User: The target is signal peptidase I from the FCB group of bacteria: MPGGGAATTLGRYKTIGWIVLIALATRLFVLQTYRMPSASMEDSILVGDYLLAFTLSYGPFIPATNIRLPGFGSPKSGDAVVVRFPHDTEREILKRCMAGPGQTVEIRNKILYLDGKRTVDPKKSKYIDPRVLPKESPDGVRDNYGPVTIPPGHYFVIGDNRDNSDDSRFWGFVQEHDIVAKPSLVYFSWEPDPESPVYEGPGSMPAILAYNVAHFFQLVRWDRIGTVIE

The starting design is a nanobody: QVQLQESGGGLVQPGGSLRLSCAASGSLSEYSPVGWYRQAPGKQREPVAISAPYLPETYAEPVKGRFTISRDNAQNKVYLQMNSLKPEDTAVYYCWLRRPGSRPDSWGQGTQVTVSS

Co-folded model of the target and the binder:
Amino acid sequence: MPGGGAATTLGRYKTIGWIVLIALATRLFVLQTYRMPSASMEDSILVGDYLLAFTLSYGPFIPATNIRLPGFGSPKSGDAVVVRFPHDTEREILKRCMAGPGQTVEIRNKILYLDGKRTVDPKKSKYIDPRVLPKESPDGVRDNYGPVTIPPGHYFVIGDNRDNSDDSRFWGFVQEHDIVAKPSLVYFSWEPDPESPVYEGPGSMPAILAYNVAHFFQLVRWDRIGTVIE
Amino acid sequence: QVQLQESGGGLVQPGGSLRLSCAASGSLSEYSPVGWYRQAPGKQREPVAISAPYLPETYAEPVKGRFTISRDNAQNKVYLQMNSLKPEDTAVYYCWLRRPGSRPDSWGQGTQVTVSS
């Protein structure tokens, strides 16, 4: 009964074709991945966390264009967000949106106020520097900011690691167009290891791979996998 | 990589005025904050004046009321107006810019300001 192989093979190619098309459509229009390279969102999101972030939340872009398709809504206070700036489309940052258009933001001695009301800090946020910088100093906006009313279409983003984050306190508001995805889930996490071989070009790759293979179960942070980003 | 070129430094008597200018090779509108730092002989580089979007300009305490920072996005220039200069203001003055979300900071080569009788 060997005569059915050609029809069955064609059906497999159609199934594979649909799987590839659906995977590509998902990657282009529904979600992206994000690796957390910095400590600015500790302890909510740790260095070495790999995240799923939904582009569909705010609306994906048509590839190779600046045309944005509709999403489920706009960024809300408390959302973690991925930001892609126009001047560096290969670099994305992750911060927490704490305020949006028309709200007045003020920080007094590290305490964030919105429209005159003290906010509740994110659950795993932290302050690592016991100093409160004076408002009058050039770096004082870290601890004393505003009051300032957020213009239309703009958002205030701030790291959960409040004393170790370069964010809207220092460089201003983020446009809605630049907020590209909402992170939701840690799907993988790799513990930084200071004894790991350092990348110094293609010739260093065999040592890096050998080290990572040898230490795989020790380097993976298994307890982080499945963490929901709030 | 942004190129920054300061100008307007020089020798001035106490009580005099200078206007420093910083020309950026790229669009100044992509930068926040922008500002000026200075480094006196034997001292650490310190901030002098910083302009950030939507916020009042900030000034180091010794220069408050005497120095004024401004920016001209159309000409891609940042200015520092220095009035009532004192011998303590003698330093190399550096232009400084930062893009939102980007590091490292951009620095100029510096311009010497000398206040001497």

How does it sit on the target?

Model: All structures and outcomes here are model predictions, so experiments might show different effects on binding. Numbering runs sequentially along each chain, without an antibody scheme.

In the binder's CDR1, P33 rests against target W171. In CDR2, Y54 meets target P151 and F173, while L55 lies on target Y145. CDR3 sets R99 against target H87 and P100 against target F85 and W171, and its R98 and R103 form salt bridges with target D166. Framework P47 touches target P138.

User: What does T58S do in the first trial?

Model: T58S is predicted to be neutral. In CDR2, the threonine has no lasting contact with the target, and serine, which keeps the hydroxyl but drops the methyl, only grazes target E136. Elsewhere, binder Y31 gains contact with target F173, while binder R98 loses its salt bridge to target D166. The starting design remains the parent, the best design so far.

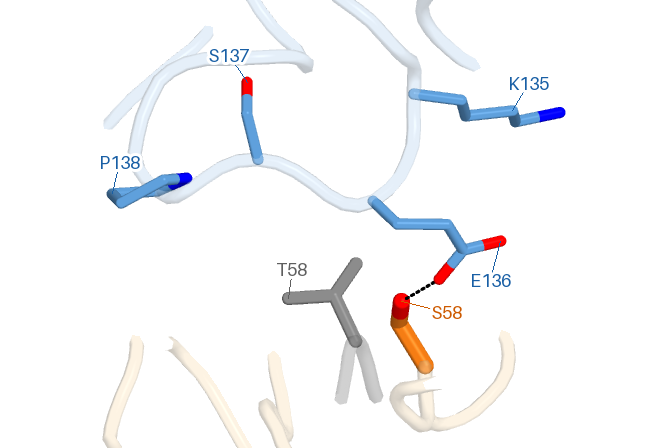
T58S near target K135, E136, S137 and P138, with the old side chain gray, the new one orange and target residues blue. In every panel, a dashed line is a polar contact in that particular model; the discussion ignores those that don't recur across predictions.

User: What about T58S together with D105T?

Model: The pair is predicted to be beneficial and becomes the parent. Neither old residue holds a steady contact. Now the pose shifts, S58 lies against target E136 and hydrogen-bonds to it, and T105 in CDR3 rests on target P138. Binder Y31 gains target H87, and binder Y37 gains target S137 and P138, while binder P47 leaves target P138 and binder Y54 leaves target P151.

Since T58S alone makes little difference, D105T seems to matter, perhaps in concert with the serine. Threonine's methyl plausibly suits a proline ring better than a carboxylate does.

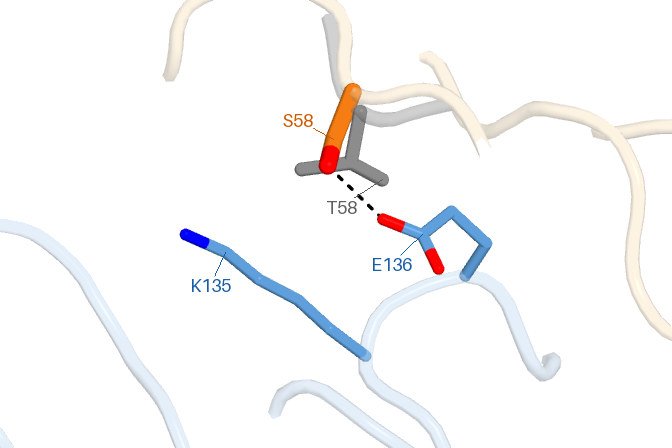
T58S beside target K135 and E136, with the old binder laid onto the new pose.

User: How does P53Y fare?

Model: The prediction for P53Y is neutral, so the parent keeps proline. This CDR2 proline only brushes target Y145 and F170, whereas tyrosine settles against target W171. The aromatic contact may just offset the loss of proline's backbone rigidity.

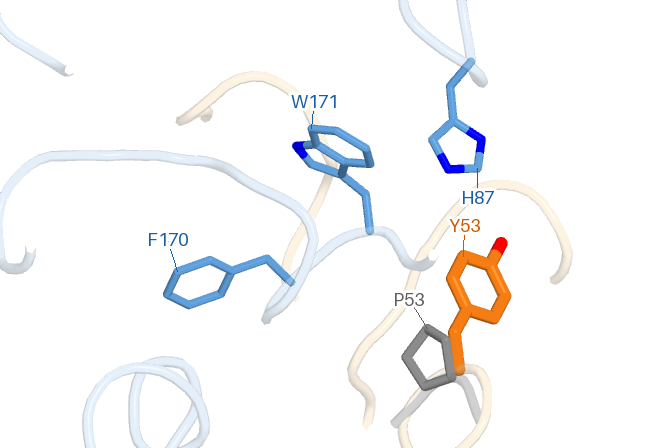
P53Y with target H87, F170 and W171.

User: And W96R?

Model: W96R is predicted to be strongly deleterious and is dropped. In the parent, this CDR3 tryptophan lies against target S137 and P138. The variant cannot be placed reliably on the target, so its contacts are unknown. A flexible, charged arginine is probably a poor substitute for a broad ring against this target loop.

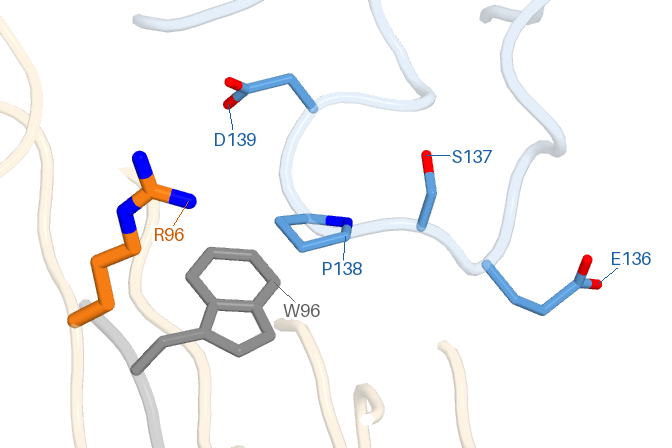
W96R with target E136, S137, P138 and D139.

User: What happens with P104E?

Model: P104E comes out as beneficial in the predictions and joins the parent. Neither proline nor glutamate at this CDR3 position keeps contact with the target, although binder P33 gains contact with target F170. Replacing proline might let the loop settle differently, but the contacts offer no direct explanation.

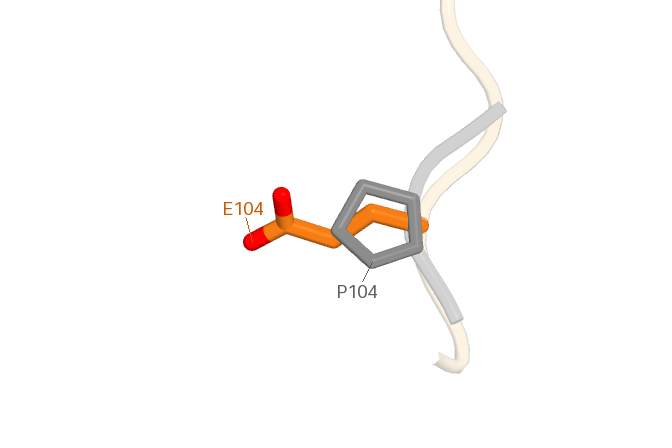
P104E, with no target residue close enough to be drawn.

User: What does the L55R trial show?

Model: A strongly deleterious effect is predicted for L55R, so leucine stays. From CDR2, it nestles against target Y145 and V148. Arginine instead lies along target V141 and G146 and hydrogen-bonds to the backbone of target N144. Binder Y54 picks up target V148, but binder P33, P53 and S58 lose their packing against target F170, W171 and E136, respectively. The new hydrogen bond apparently cannot make up for the disturbed hydrophobic fit.

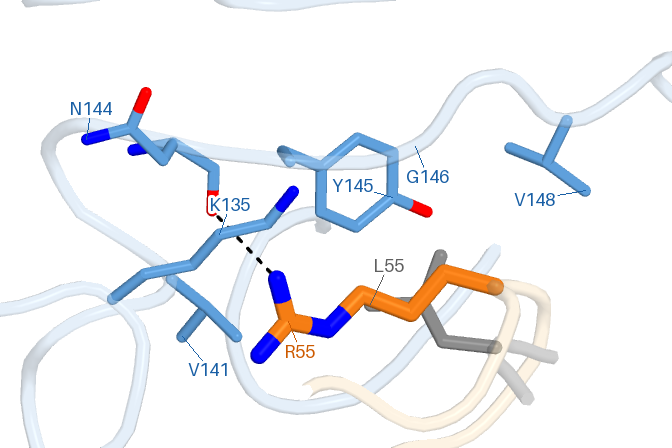
L55R among target V141, N144, Y145, G146 and V148.

User: And R99K?

Model: R99K is expected to be neutral, leaving the parent unchanged. In the current pose, this CDR3 arginine has no persistent target contact, and neither does lysine. Swapping one long, positive side chain for another plausibly changes little there.

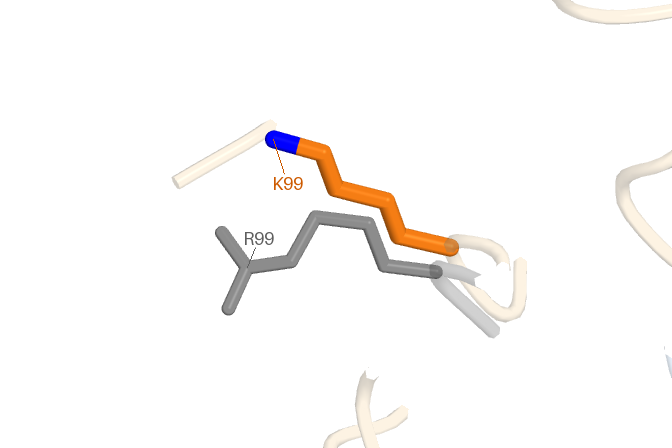
R99K, with no target residue near enough to show.

User: How does S58E turn out?

Model: The predictions make S58E strongly deleterious, and serine is retained. In CDR2, it sits against target E136 and hydrogen-bonds to it, while glutamate only skims target K135 and E136. Binder P33 also loses target F170. Glutamate lacks the hydroxyl donor and brings a negative charge near another, which likely accounts for the result.

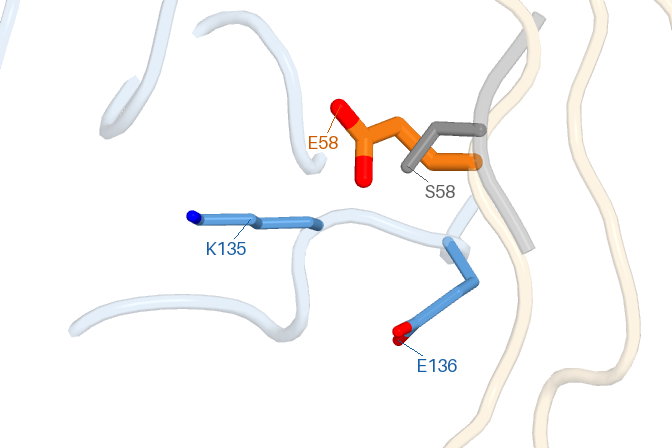
S58E beside target K135 and E136.

User: What about P100G with G101D?

Model: Together they are predicted to be deleterious, and neither is kept. In the parent's CDR3, P100 leans on target H87, and the G101 backbone hydrogen-bonds to target R91 and D166. Afterwards, G100 makes only glancing contact with target F85, D166 and W171, and D101 lies against target F85 without those hydrogen bonds. Binder Y31 gains target P86, while binder P47 loses target P134.

Proline restricts a backbone and glycine permits unusual turns, so either mutation could reshape the loop. This trial cannot separate their effects.

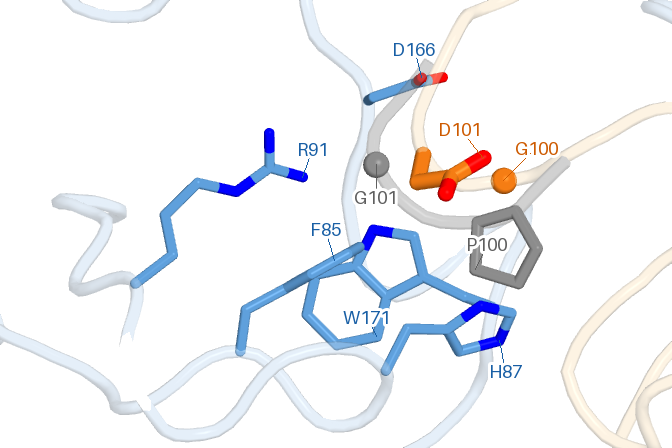
P100G and G101D with target F85, H87, R91, D166 and W171.

User: And L55F with Y59F?

Model: This CDR2 pair is predicted to be strongly deleterious, so the parent stands. F55 keeps leucine's contact with target Y145 but trades target V148 for V141. Binder position 59 only grazes target E136, with or without its hydroxyl. Binder P33 loses target F170, binder P53 loses target W171, and the backbone of binder S102 loses its hydrogen bond to target D166. A bulkier ring at 55 may displace the neighboring loops, though Y59F could contribute too.

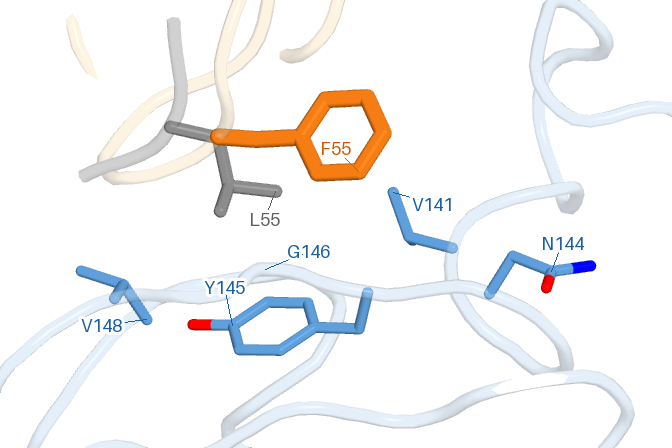
L55F among target V141, N144, Y145, G146 and V148.

User: What does L55V do?

Model: L55V is computed to be deleterious and is not carried forward. Like leucine, valine touches target Y145 and V148, and it adds target G146, but binder P33 again loses target F170. The shorter, beta-branched side chain may reach this patch only at some cost to the fit nearby.

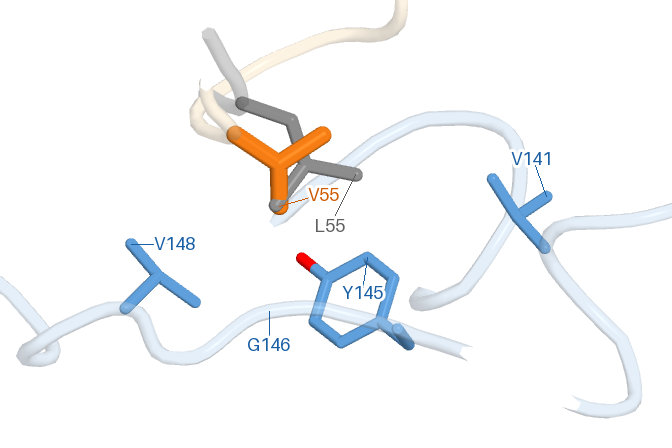
L55V with target V141, Y145, G146 and V148.

User: How about R99N?

Model: A beneficial effect is predicted for R99N, which enters the parent. Asparagine, like arginine, has no stable target contact from this CDR3 position, though binder Y31 gains target P86. Given that lysine is neutral, removing the positive charge or shortening the side chain may help, but the contacts leave the cause open.

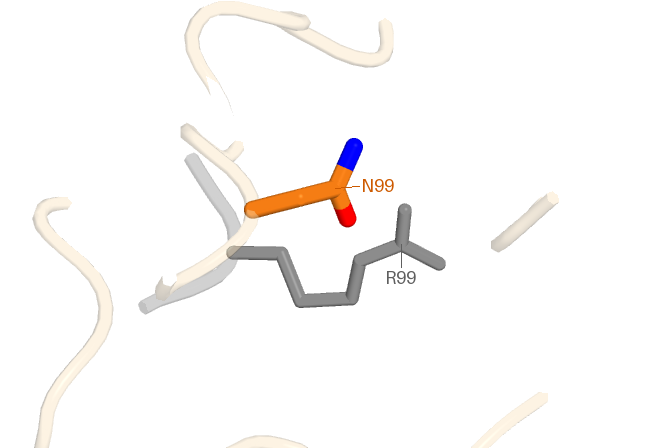
R99N, with no target residue within drawing range.

User: What follows from R98F with T105D?

Model: The combination is predicted to be strongly deleterious and is discarded. In the parent's CDR3, R98 forms salt bridges with target D139 and D166 and lies against target F170, while T105 rests on target P138. The variant has no trustworthy placement. Phenylalanine cannot form salt bridges, and aspartate reverses the earlier D105T, so either or both could be responsible.

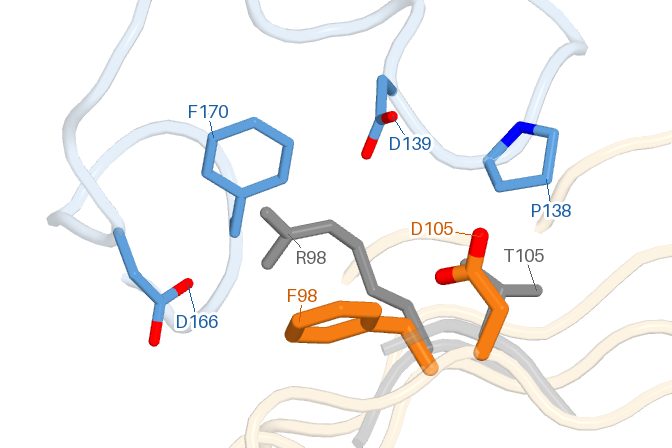
R98F and T105D with target P138, D139, D166 and F170, the variant laid onto the parent's pose.

User: And P53V?

Model: For P53V, the prediction is strongly deleterious, and proline stays. In this parent, it fits against target F170 and W171 from CDR2, whereas valine holds no steady contact. Binder Y31 also loses target P86, and binder Y54 loses target G172. Tyrosine reaches target W171 and is neutral in an earlier parent, so contact with this aromatic patch may matter more than proline itself.

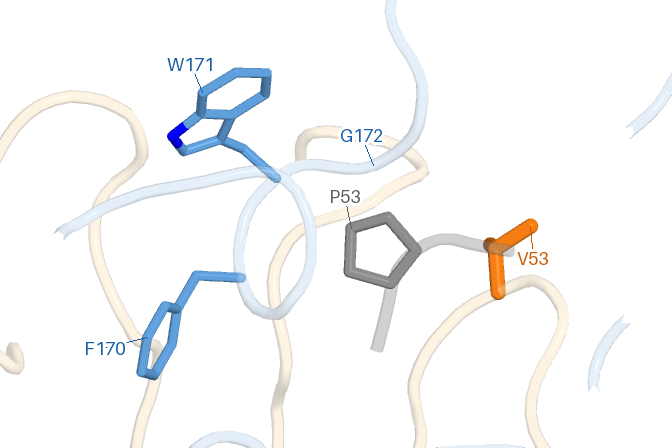
P53V beside target F170, W171 and G172.

User: Which design is best overall?

Model: It carries T58S, R99N, P104E and D105T: QVQLQESGGGLVQPGGSLRLSCAASGSLSEYSPVGWYRQAPGKQREPVAISAPYLPESYAEPVKGRFTISRDNAQNKVYLQMNSLKPEDTAVYYCWLRNPGSRETSWGQGTQVTVSS

It is predicted to be far better than the starting design, and its interface is modelled with confidence.

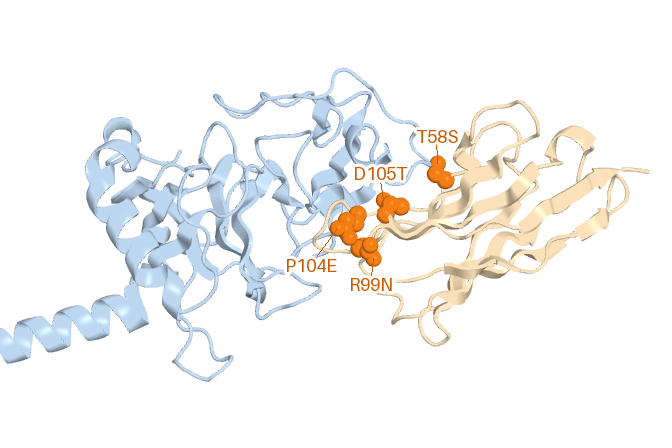
The whole final complex, with the target pale blue, the binder pale orange and side chains that differ from the start as orange spheres.

User: What does this target want from a binder?

Model: The predictions favor rings over the target's aromatic patch, with binder Y31, P33, P53 and Y54 covering target F170, W171 and F173. Leucine is the preferred residue tried at binder 55, against target Y145 and V148. Around target P138, they favor binder Y37, W96 and W107 with an uncharged T105.

The target's acidic residues are best met by donors and positive charge: binder S58 for target E136, binder R98 for target D139 and D166, and the backbone of binder G101 and S102 for target D166. Away from direct contact, binder N99 and E104 are favored for unclear reasons.

In the binder, the predictions argue against arginine at 55 or 96, valine at 53 or 55, and glutamate at 58. They also disfavor the pairs L55F with Y59F, P100G with G101D, and R98F with T105D.